# Shaping a nanobody against a bacterial Mrr-like domain

The target is a bacterial protein containing a restriction system Mrr-like N-terminal domain, and the sequence here may be just one domain of it. The site is mostly helical, with hydrophobic side chains, charged residues and a few adjoining loop positions.

Target sequence: MTIPDYQTLMLPVLAIAAEGETRVPLVADKIANMVGLTEEEREQMLPSGKQRLLHNRIHWAKFYMTKAGLIKSPKRGLFIATDAGRTLLAKQPTSIDVELLKSYPTFVEFYGAASSGALSIETP

Starting nanobody: EVQLVESGGGVVQPGGSLRLSCAASGFRLSISMMYWYRQAAGIERELIASIFPGGLTRYVDSVKGRFTISRDNSENTMYLQMNSLRAEDTGLYYCAKDTGRATYRLILRGEGLYWGQGTLVTVSS

Computed backbone of the complex, before any changes:
Amino acid sequence: MTIPDYQTLMLPVLAIAAEGETRVPLVADKIANMVGLTEEEREQMLPSGKQRLLHNRIHWAKFYMTKAGLIKSPKRGLFIATDAGRTLLAKQPTSIDVELLKSYPTFVEFYGAASSGALSIETP
Amino acid sequence: EVQLVESGGGVVQPGGSLRLSCAASGFRLSISMMYWYRQAAGIERELIASIFPGGLTRYVDSVKGRFTISRDNSENTMYLQMNSLRAEDTGLYYCAKDTGRATYRLILRGEGLYWGQGTLVTVSS
Repeated sequence: MTIPDYQTLMLPVLAIAAEGETRVPLVADKIANMVGLTEEEREQMLPSGKQRLLHNRIHWAKFYMTKAGLIKSPKRGLFIATDAGRTLLAKQPTSIDVELLKSYPTFVEFYGAASSGALSIETP
Repeated sequence: EVQLVESGGGVVQPGGSLRLSCAASGFRLSISMMYWYRQAAGIERELIASIFPGGLTRYVDSVKGRFTISRDNSENTMYLQMNSLRAEDTGLYYCAKDTGRATYRLILRGEGLYWGQGTLVTVSS
């Protein structure tokens, strides 16, 4: 299996965060087993060598959902689903992607500012 | 509170089929990591099938191709369809819900889970 992109990871990341406070290393462990990654795939690094690819993509999924108000960080290194995140999950979506996030006003404000160049944000 | 109730066990001849059910309450099954385990006499519980949010499934080799895990979100119920049953499939079958707080290594040991009471499957000629 290849490592899923950050949009594919949004649903499983949110679902795990809805169970309670979690952290990226635990989420990575569960997702790696969910998709059946080999040890080699789990250890695959970004070209920079500074971060595992899976962890990086989970961080981007978390970041975008945070901008949509679906996830919050009560402490450094911890995150949990918000009531909005739980409400989305209650609708039993088959996937979560940027197009779905555009239905959240706080995400549209973030995404619009990034698109207009008002913020210097690298694309994920 | 999380509750899991298994049903559908019984006596069946080799080559036969059974469908087990796991009725869930206190949580939404569709967004949970859920498992089937079995336990033969004198052996530790064995994880045999998993279903994840979004519908992805995984099986151990000994049941792959014979067992199918599925769910009905409107009934909040998980199923295990067991075909081509063999004598070695005899045992107690449990459904389990991941708490979300334990690593996969601990889950393989049966830790970090909410458990049902089990349903007995007997495969005999």

Every structure and binding effect described here comes from computation, not measurement. Residues are numbered sequentially along each chain, not by an antibody scheme.

At the start, the nanobody's first binding loop, CDR1, meets target Ile16, Lys30, Leu89, Ala90 and Gln92. CDR2 covers target Ala15 and Met34 through Gly36. CDR3 forms salt bridges with target Glu19 and Lys30 and also reaches Asp29 and Asn33. This design is our current lead until a candidate beats it.

## 1. R58Y

Binder Arg58, in CDR2, rests against target Met34 and Gly36. With tyrosine there, does predicted binding go up, go down or stay flat?

Result: Down, by a lot. The candidate cannot be placed reliably on the target, and Arg58 stays. The position may need a flexible chain or a positive charge, and tyrosine offers neither.

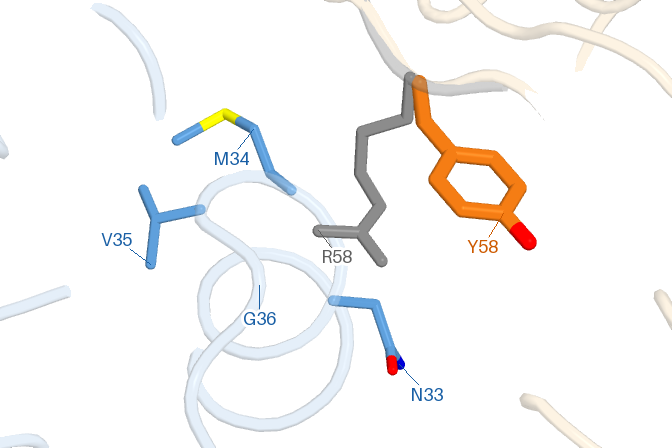
R58Y laid onto the earlier design's pose, with the old side chain gray, the new one orange, and target Asn33 through Gly36 blue. In every panel, a dashed line is a polar contact in that particular model; a bond that most other predictions lack is treated as absent in the text.

## 2. M33Y

Binder Met33, in CDR1, lies against target Ile16 and Lys30. What is your verdict on tyrosine: a help, a hindrance or neither for predicted binding?

Result: A help, and M33Y joins the current lead. Tyr33 contacts target Pro12 and Ile16 and hydrogen bonds to the Pro12 backbone. Binder Pro53 gains contact with target Leu11, while binder Ser30 takes over from framework Asn73 in hydrogen bonding to target Gln92. The ring probably preserves hydrophobic contact while its hydroxyl adds a polar anchor.

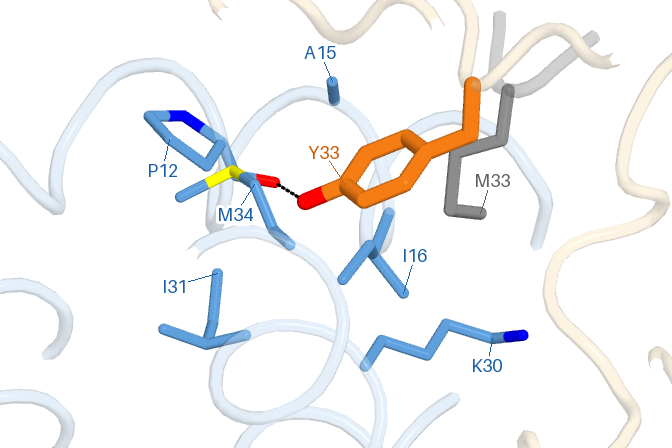
M33Y among target Pro12, Ala15, Ile16 and Lys30.

## 3. G100D

Binder Gly100, in CDR3, only grazes target Ile16, Glu19, Leu26 and Lys30. Would an aspartate candidate be predicted to bind better or worse than the current lead?

Result: Far worse. No dependable binding arrangement emerges, so glycine stays. Although aspartate could in principle pair with target Lys30, it may crowd this spot or be repelled by target Glu19.

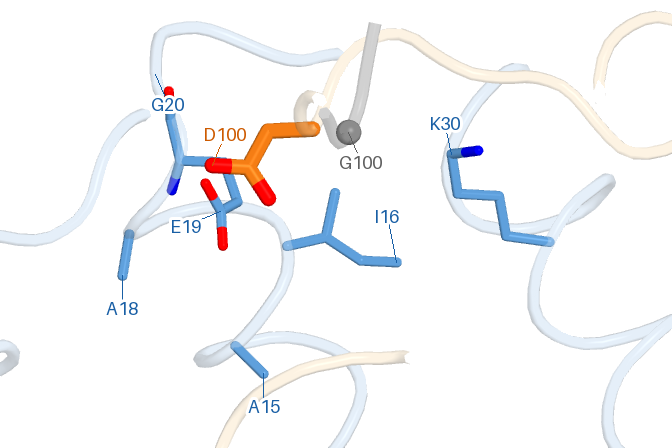
G100D laid onto the earlier design's pose, near target Ile16, Glu19 and Lys30.

## 4. G54F

Binder Gly54, in CDR2, makes only faint contact with target Leu11 and Thr94. Up, down or flat: what does phenylalanine do to modelled binding?

Result: Down, so Gly54 remains. Phe54 does contact target Leu11 and Pro12, and binder Ser32 gains a hydrogen bond to target Glu19. But binder Tyr33 shifts its packing and backbone hydrogen bond from target Pro12 to Lys30, and binder Ser30 loses its bond to target Gln92. The added ring seems to displace interactions worth more than those it brings.

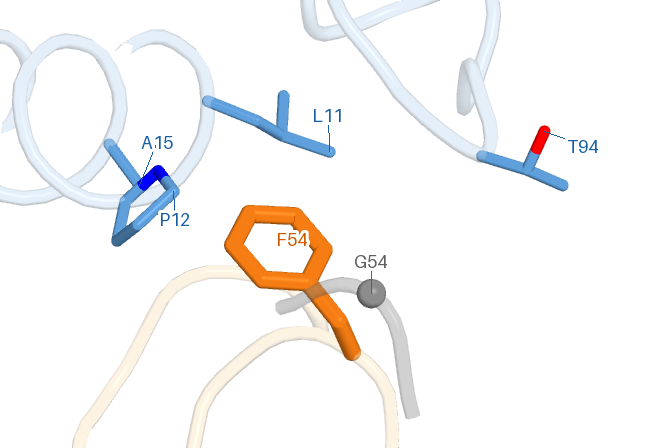
G54F beside target Leu11, Pro12, Ala15 and Thr94.

## 5. I31V

Binder Ile31, in CDR1, sits against target Leu89. Valine is also branched, but a carbon shorter. Should we expect it to help binding, hinder it or do neither?

Result: It helps in the prediction, and I31V is carried forward. Val31 still meets target Leu89, and binder Arg28 gains a hydrogen bond to target Gln92. The smaller side chain may let CDR1 settle more comfortably.

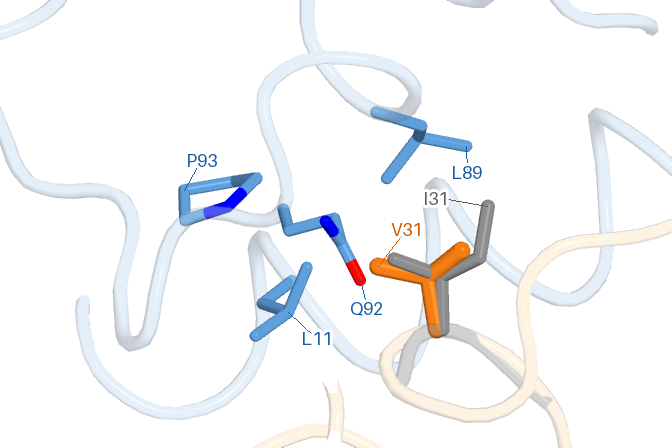
I31V with target Leu11, Leu89, Gln92 and Pro93.

## 6. L56I

Binder Leu56, in CDR2, touches target Met34. With its isomer isoleucine, is computed binding better or worse than the current lead's?

Result: Neither; it is about the same, and Leu56 is retained. Ile56 keeps the Met34 contact, while binder Arg58 gains contact with target Val35 and a hydrogen bond to its backbone. Those additions bring no clear benefit, and either isomer appears to cover the methionine adequately.

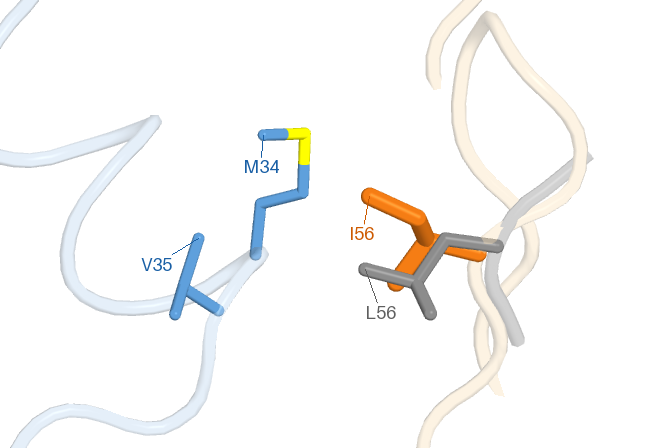
L56I next to target Met34 and Val35.

## 7. G54H

Binder Gly54 lies just within reach of target Leu11 and Thr94. Does histidine, with its polar ring, send predicted binding up or down, or leave it flat?

Result: Sharply down. The modelled complex is unreliable, and the substitution is dropped. Since phenylalanine also loses, this part of CDR2 may lack room for a ring or need glycine's backbone freedom.

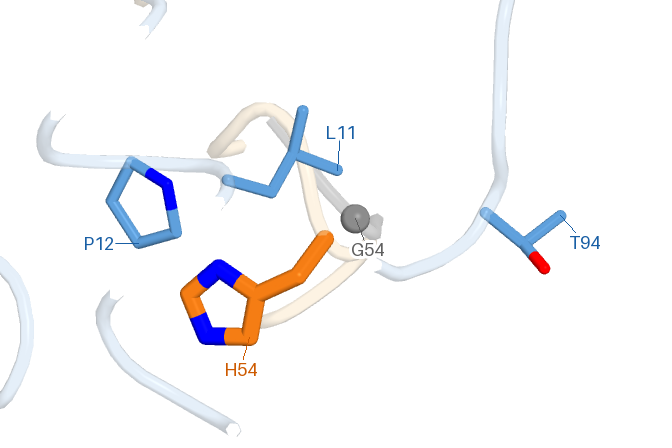
G54H near target Leu11, Pro12 and Thr94.

## 8. R58K

In the current lead, binder Arg58 leans on target Met34. Is lysine, also positively charged, a help, a hindrance or neither for modelled binding?

Result: Neither, really, so arginine stays. Lys58 exchanges the Met34 contact for hydrogen bonds to the backbone and side chain of target Asn33. A long, flexible, positive residue seems able to serve here in different ways.

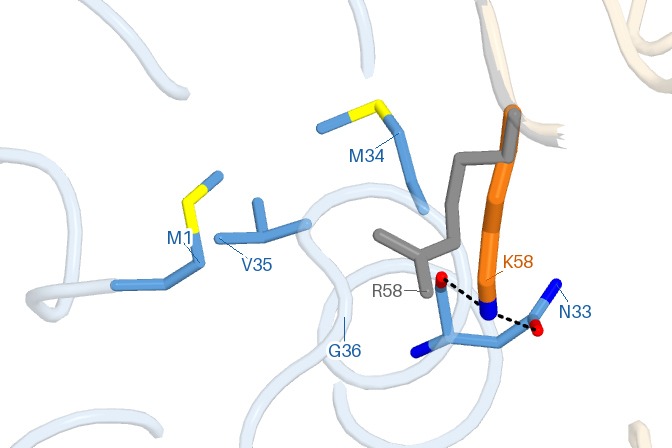
R58K with target Met1 and Asn33 through Gly36.

## 9. R58D

Now replace binder Arg58, still against target Met34, with short, negative aspartate. Is the candidate expected to bind better or worse than the current lead?

Result: Much worse. It finds no convincing position on the target and is set aside. Together, tyrosine, lysine and aspartate suggest a need for flexible reach and positive charge, though no salt bridge appears to explain a charge preference.

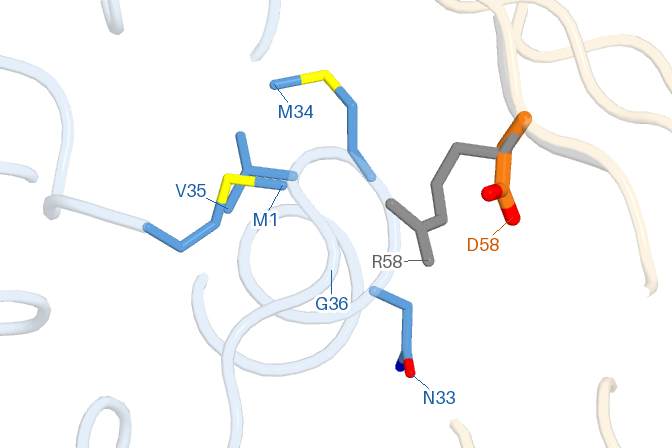
R58D laid onto the earlier design's pose, with target Met1 and Asn33 through Gly36.

## 10. T103N

Binder Thr103, in CDR3, lightly brushes target Leu26 and Asp29. With asparagine, is predicted binding up, down or flat?

Result: Far down, with no trustworthy placement, so Thr103 stays. Its sparse contacts do not explain so large a loss. Perhaps threonine's branched side chain supports the shape of CDR3.

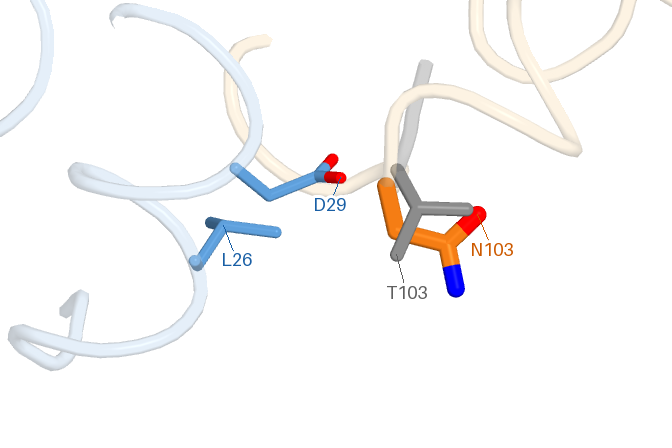
T103N beside target Leu26 and Asp29.

## 11. Y33I

Binder Tyr33 hydrogen bonds to the backbone of target Pro12 and rests on target Ile16. How would you judge isoleucine for computed binding: help, hindrance or neither?

Result: A major hindrance. The binding geometry becomes uncertain, and Tyr33 is kept. Isoleucine is hydrophobic but lacks tyrosine's length and hydroxyl, which suggests that hydrophobicity alone is insufficient here.

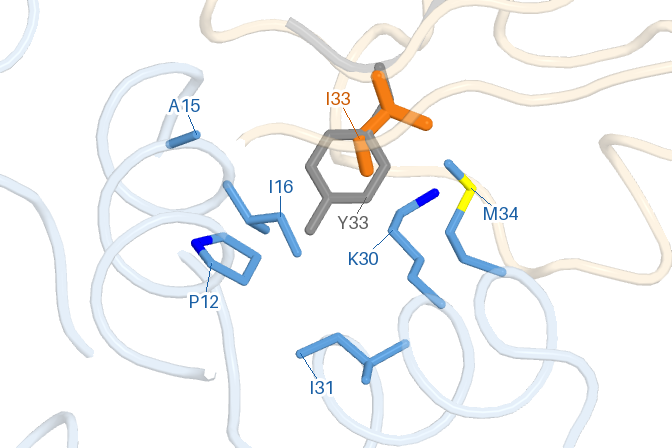
Y33I among target Pro12, Ala15, Ile16 and Met34.

## 12. P53V

Binder Pro53, in CDR2, nestles against target Leu11 and Ala15. Would valine make predicted binding better or worse?

Result: Far worse than the current lead, which keeps its proline. No credible complex is predicted. Valine is similarly small and nonpolar, so the loss may reflect proline's particular shape and its restraint on the backbone.

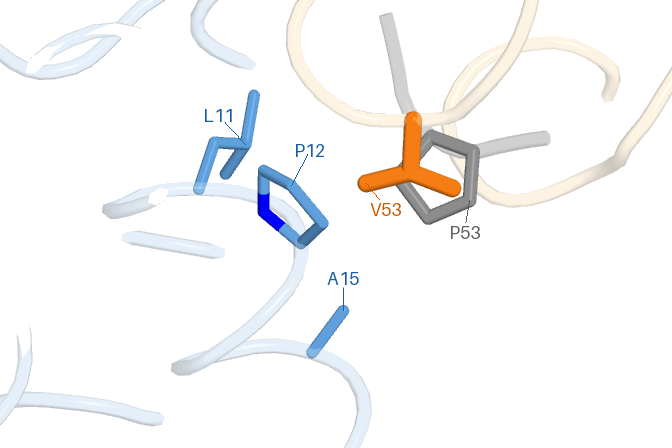
P53V facing target Leu11, Pro12 and Ala15.

## 13. Y33T

Return to binder Tyr33, which spans target Ile16 and the Pro12 backbone. Threonine carries a hydroxyl on a shorter side chain. Up, down or flat for modelled binding?

Result: Steeply down. The candidate has no well-defined fit, and tyrosine stays. Threonine's hydroxyl probably cannot reach target Pro12. Among methionine, isoleucine, threonine and tyrosine, only the last combines length with a side-chain hydrogen bond donor.

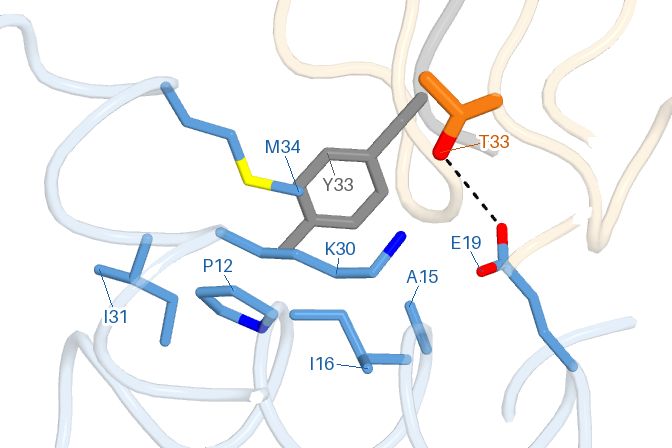
Y33T with target Pro12, Ile16, Glu19 and Lys30.

## 14. T103H

Binder Thr103 has only marginal contact with target Leu26 and Asp29. Does the larger histidine help predicted binding, hinder it or do neither?

Result: It hinders greatly, leaving the nanobody's placement in doubt, and is not kept. Both asparagine and histidine are polar, so threonine's compact, branched shape may matter more than polarity.

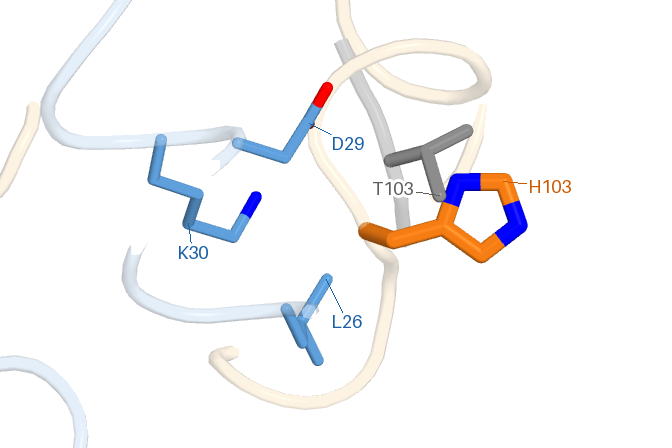
T103H laid onto the earlier design's pose, near target Leu26, Asp29 and Lys30.

## 15. S32F

Binder Ser32, in CDR1, just skims target Glu19. Is a phenylalanine candidate predicted to bind better or worse than the current lead?

Result: Much worse. No reliable bound structure emerges, so Ser32 remains. A bulky nonpolar ring may suit the charged glutamate poorly, or it may disturb neighbouring binder Tyr33.

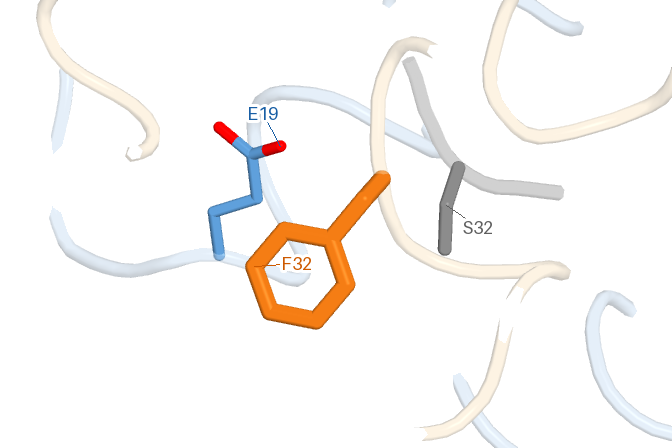
S32F next to target Glu19.

## 16. R28I

Binder Arg28, in CDR1, hydrogen bonds to target Gln92. With nonpolar isoleucine, does computed binding go up, go down or stay flat?

Result: Up, and R28I enters the current lead. Ile28 gives up the hydrogen bond and lies against target Ala90 and Gln92. Compact packing may be worth more here than a bond that ties down a long, flexible arginine.

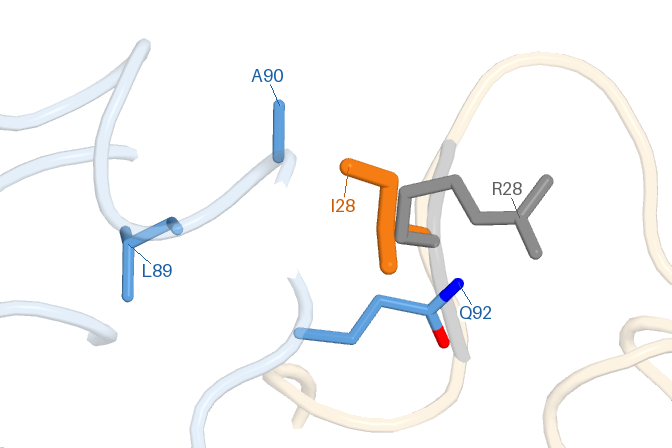
R28I beside target Leu89, Ala90 and Gln92.

## 17. L56I

With Ile28 now in the binder, its Leu56 still contacts target Met34. In this setting, is L56I a help, a hindrance or neither for predicted binding?

Result: Neither, once again, and Leu56 stays. Ile56 meets the same methionine, which suggests that the position of the branch matters little.

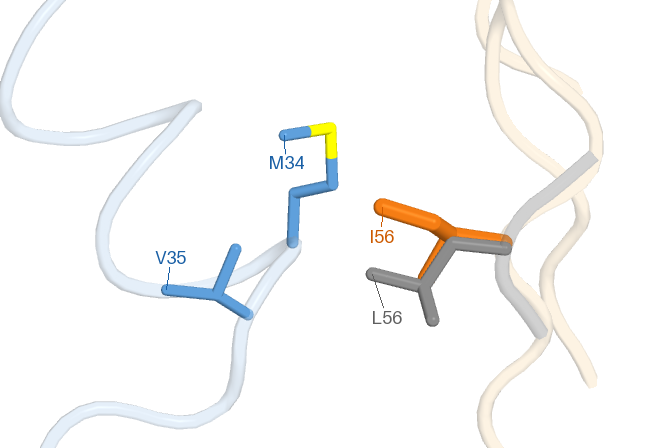
L56I with target Met34 and Val35.

## What this target wants from a binder

The best design overall carries R28I, I31V and M33Y. It is predicted to bind far better than the starting nanobody, and its interface is modelled with confidence.

Final nanobody: EVQLVESGGGVVQPGGSLRLSCAASGFILSVSYMYWYRQAAGIERELIASIFPGGLTRYVDSVKGRFTISRDNSENTMYLQMNSLRAEDTGLYYCAKDTGRATYRLILRGEGLYWGQGTLVTVSS

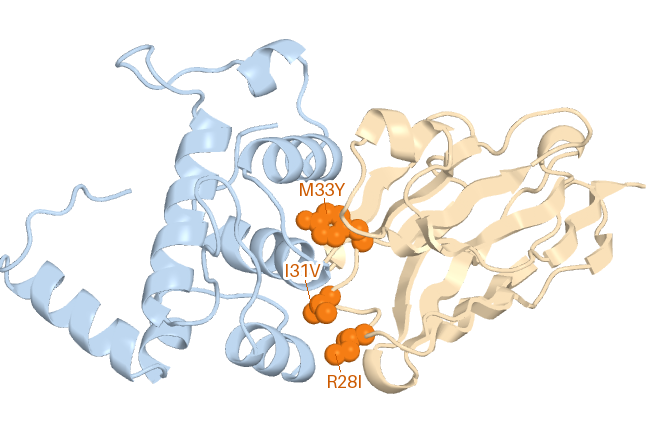
The whole final complex, with the target pale blue, the binder pale orange, and side chains that differ from the start as orange spheres.

In CDR1, the predictions favor tyrosine at position 33, long enough to lie on target Ile16 and hydrogen bond to the Pro12 backbone. They also favor compact hydrophobic residues: Ile28 against target Ala90 and Gln92, and Val31 against target Leu89. Between them, binder Ser30 hydrogen bonds to target Gln92.

In CDR2, they favor Pro53 against target Leu11 and Ala15, and either leucine or isoleucine at position 56, which joins binder Phe52 on target Met34. Position 58 does best with arginine or lysine, each able to hydrogen bond to the backbone of target Asn33.

In CDR3, binder Lys97 and Asp98 form salt bridges with target Glu19 and Lys30, respectively. Binder Ala102 makes a backbone hydrogen bond with target Lys30, and binder Tyr104 makes one with target Asp29 while also engaging Asn33. These residues, like binder Ser30 and Phe52, are never substituted, so their importance is inferred from contacts alone.

The predictions disfavor short branched residues at binder position 33, valine at 53, and tyrosine or aspartate at 58. They also argue against treating light contact as spare room: every larger side chain tried at binder Ser32, Gly54, Gly100 or Thr103 weakens predicted binding.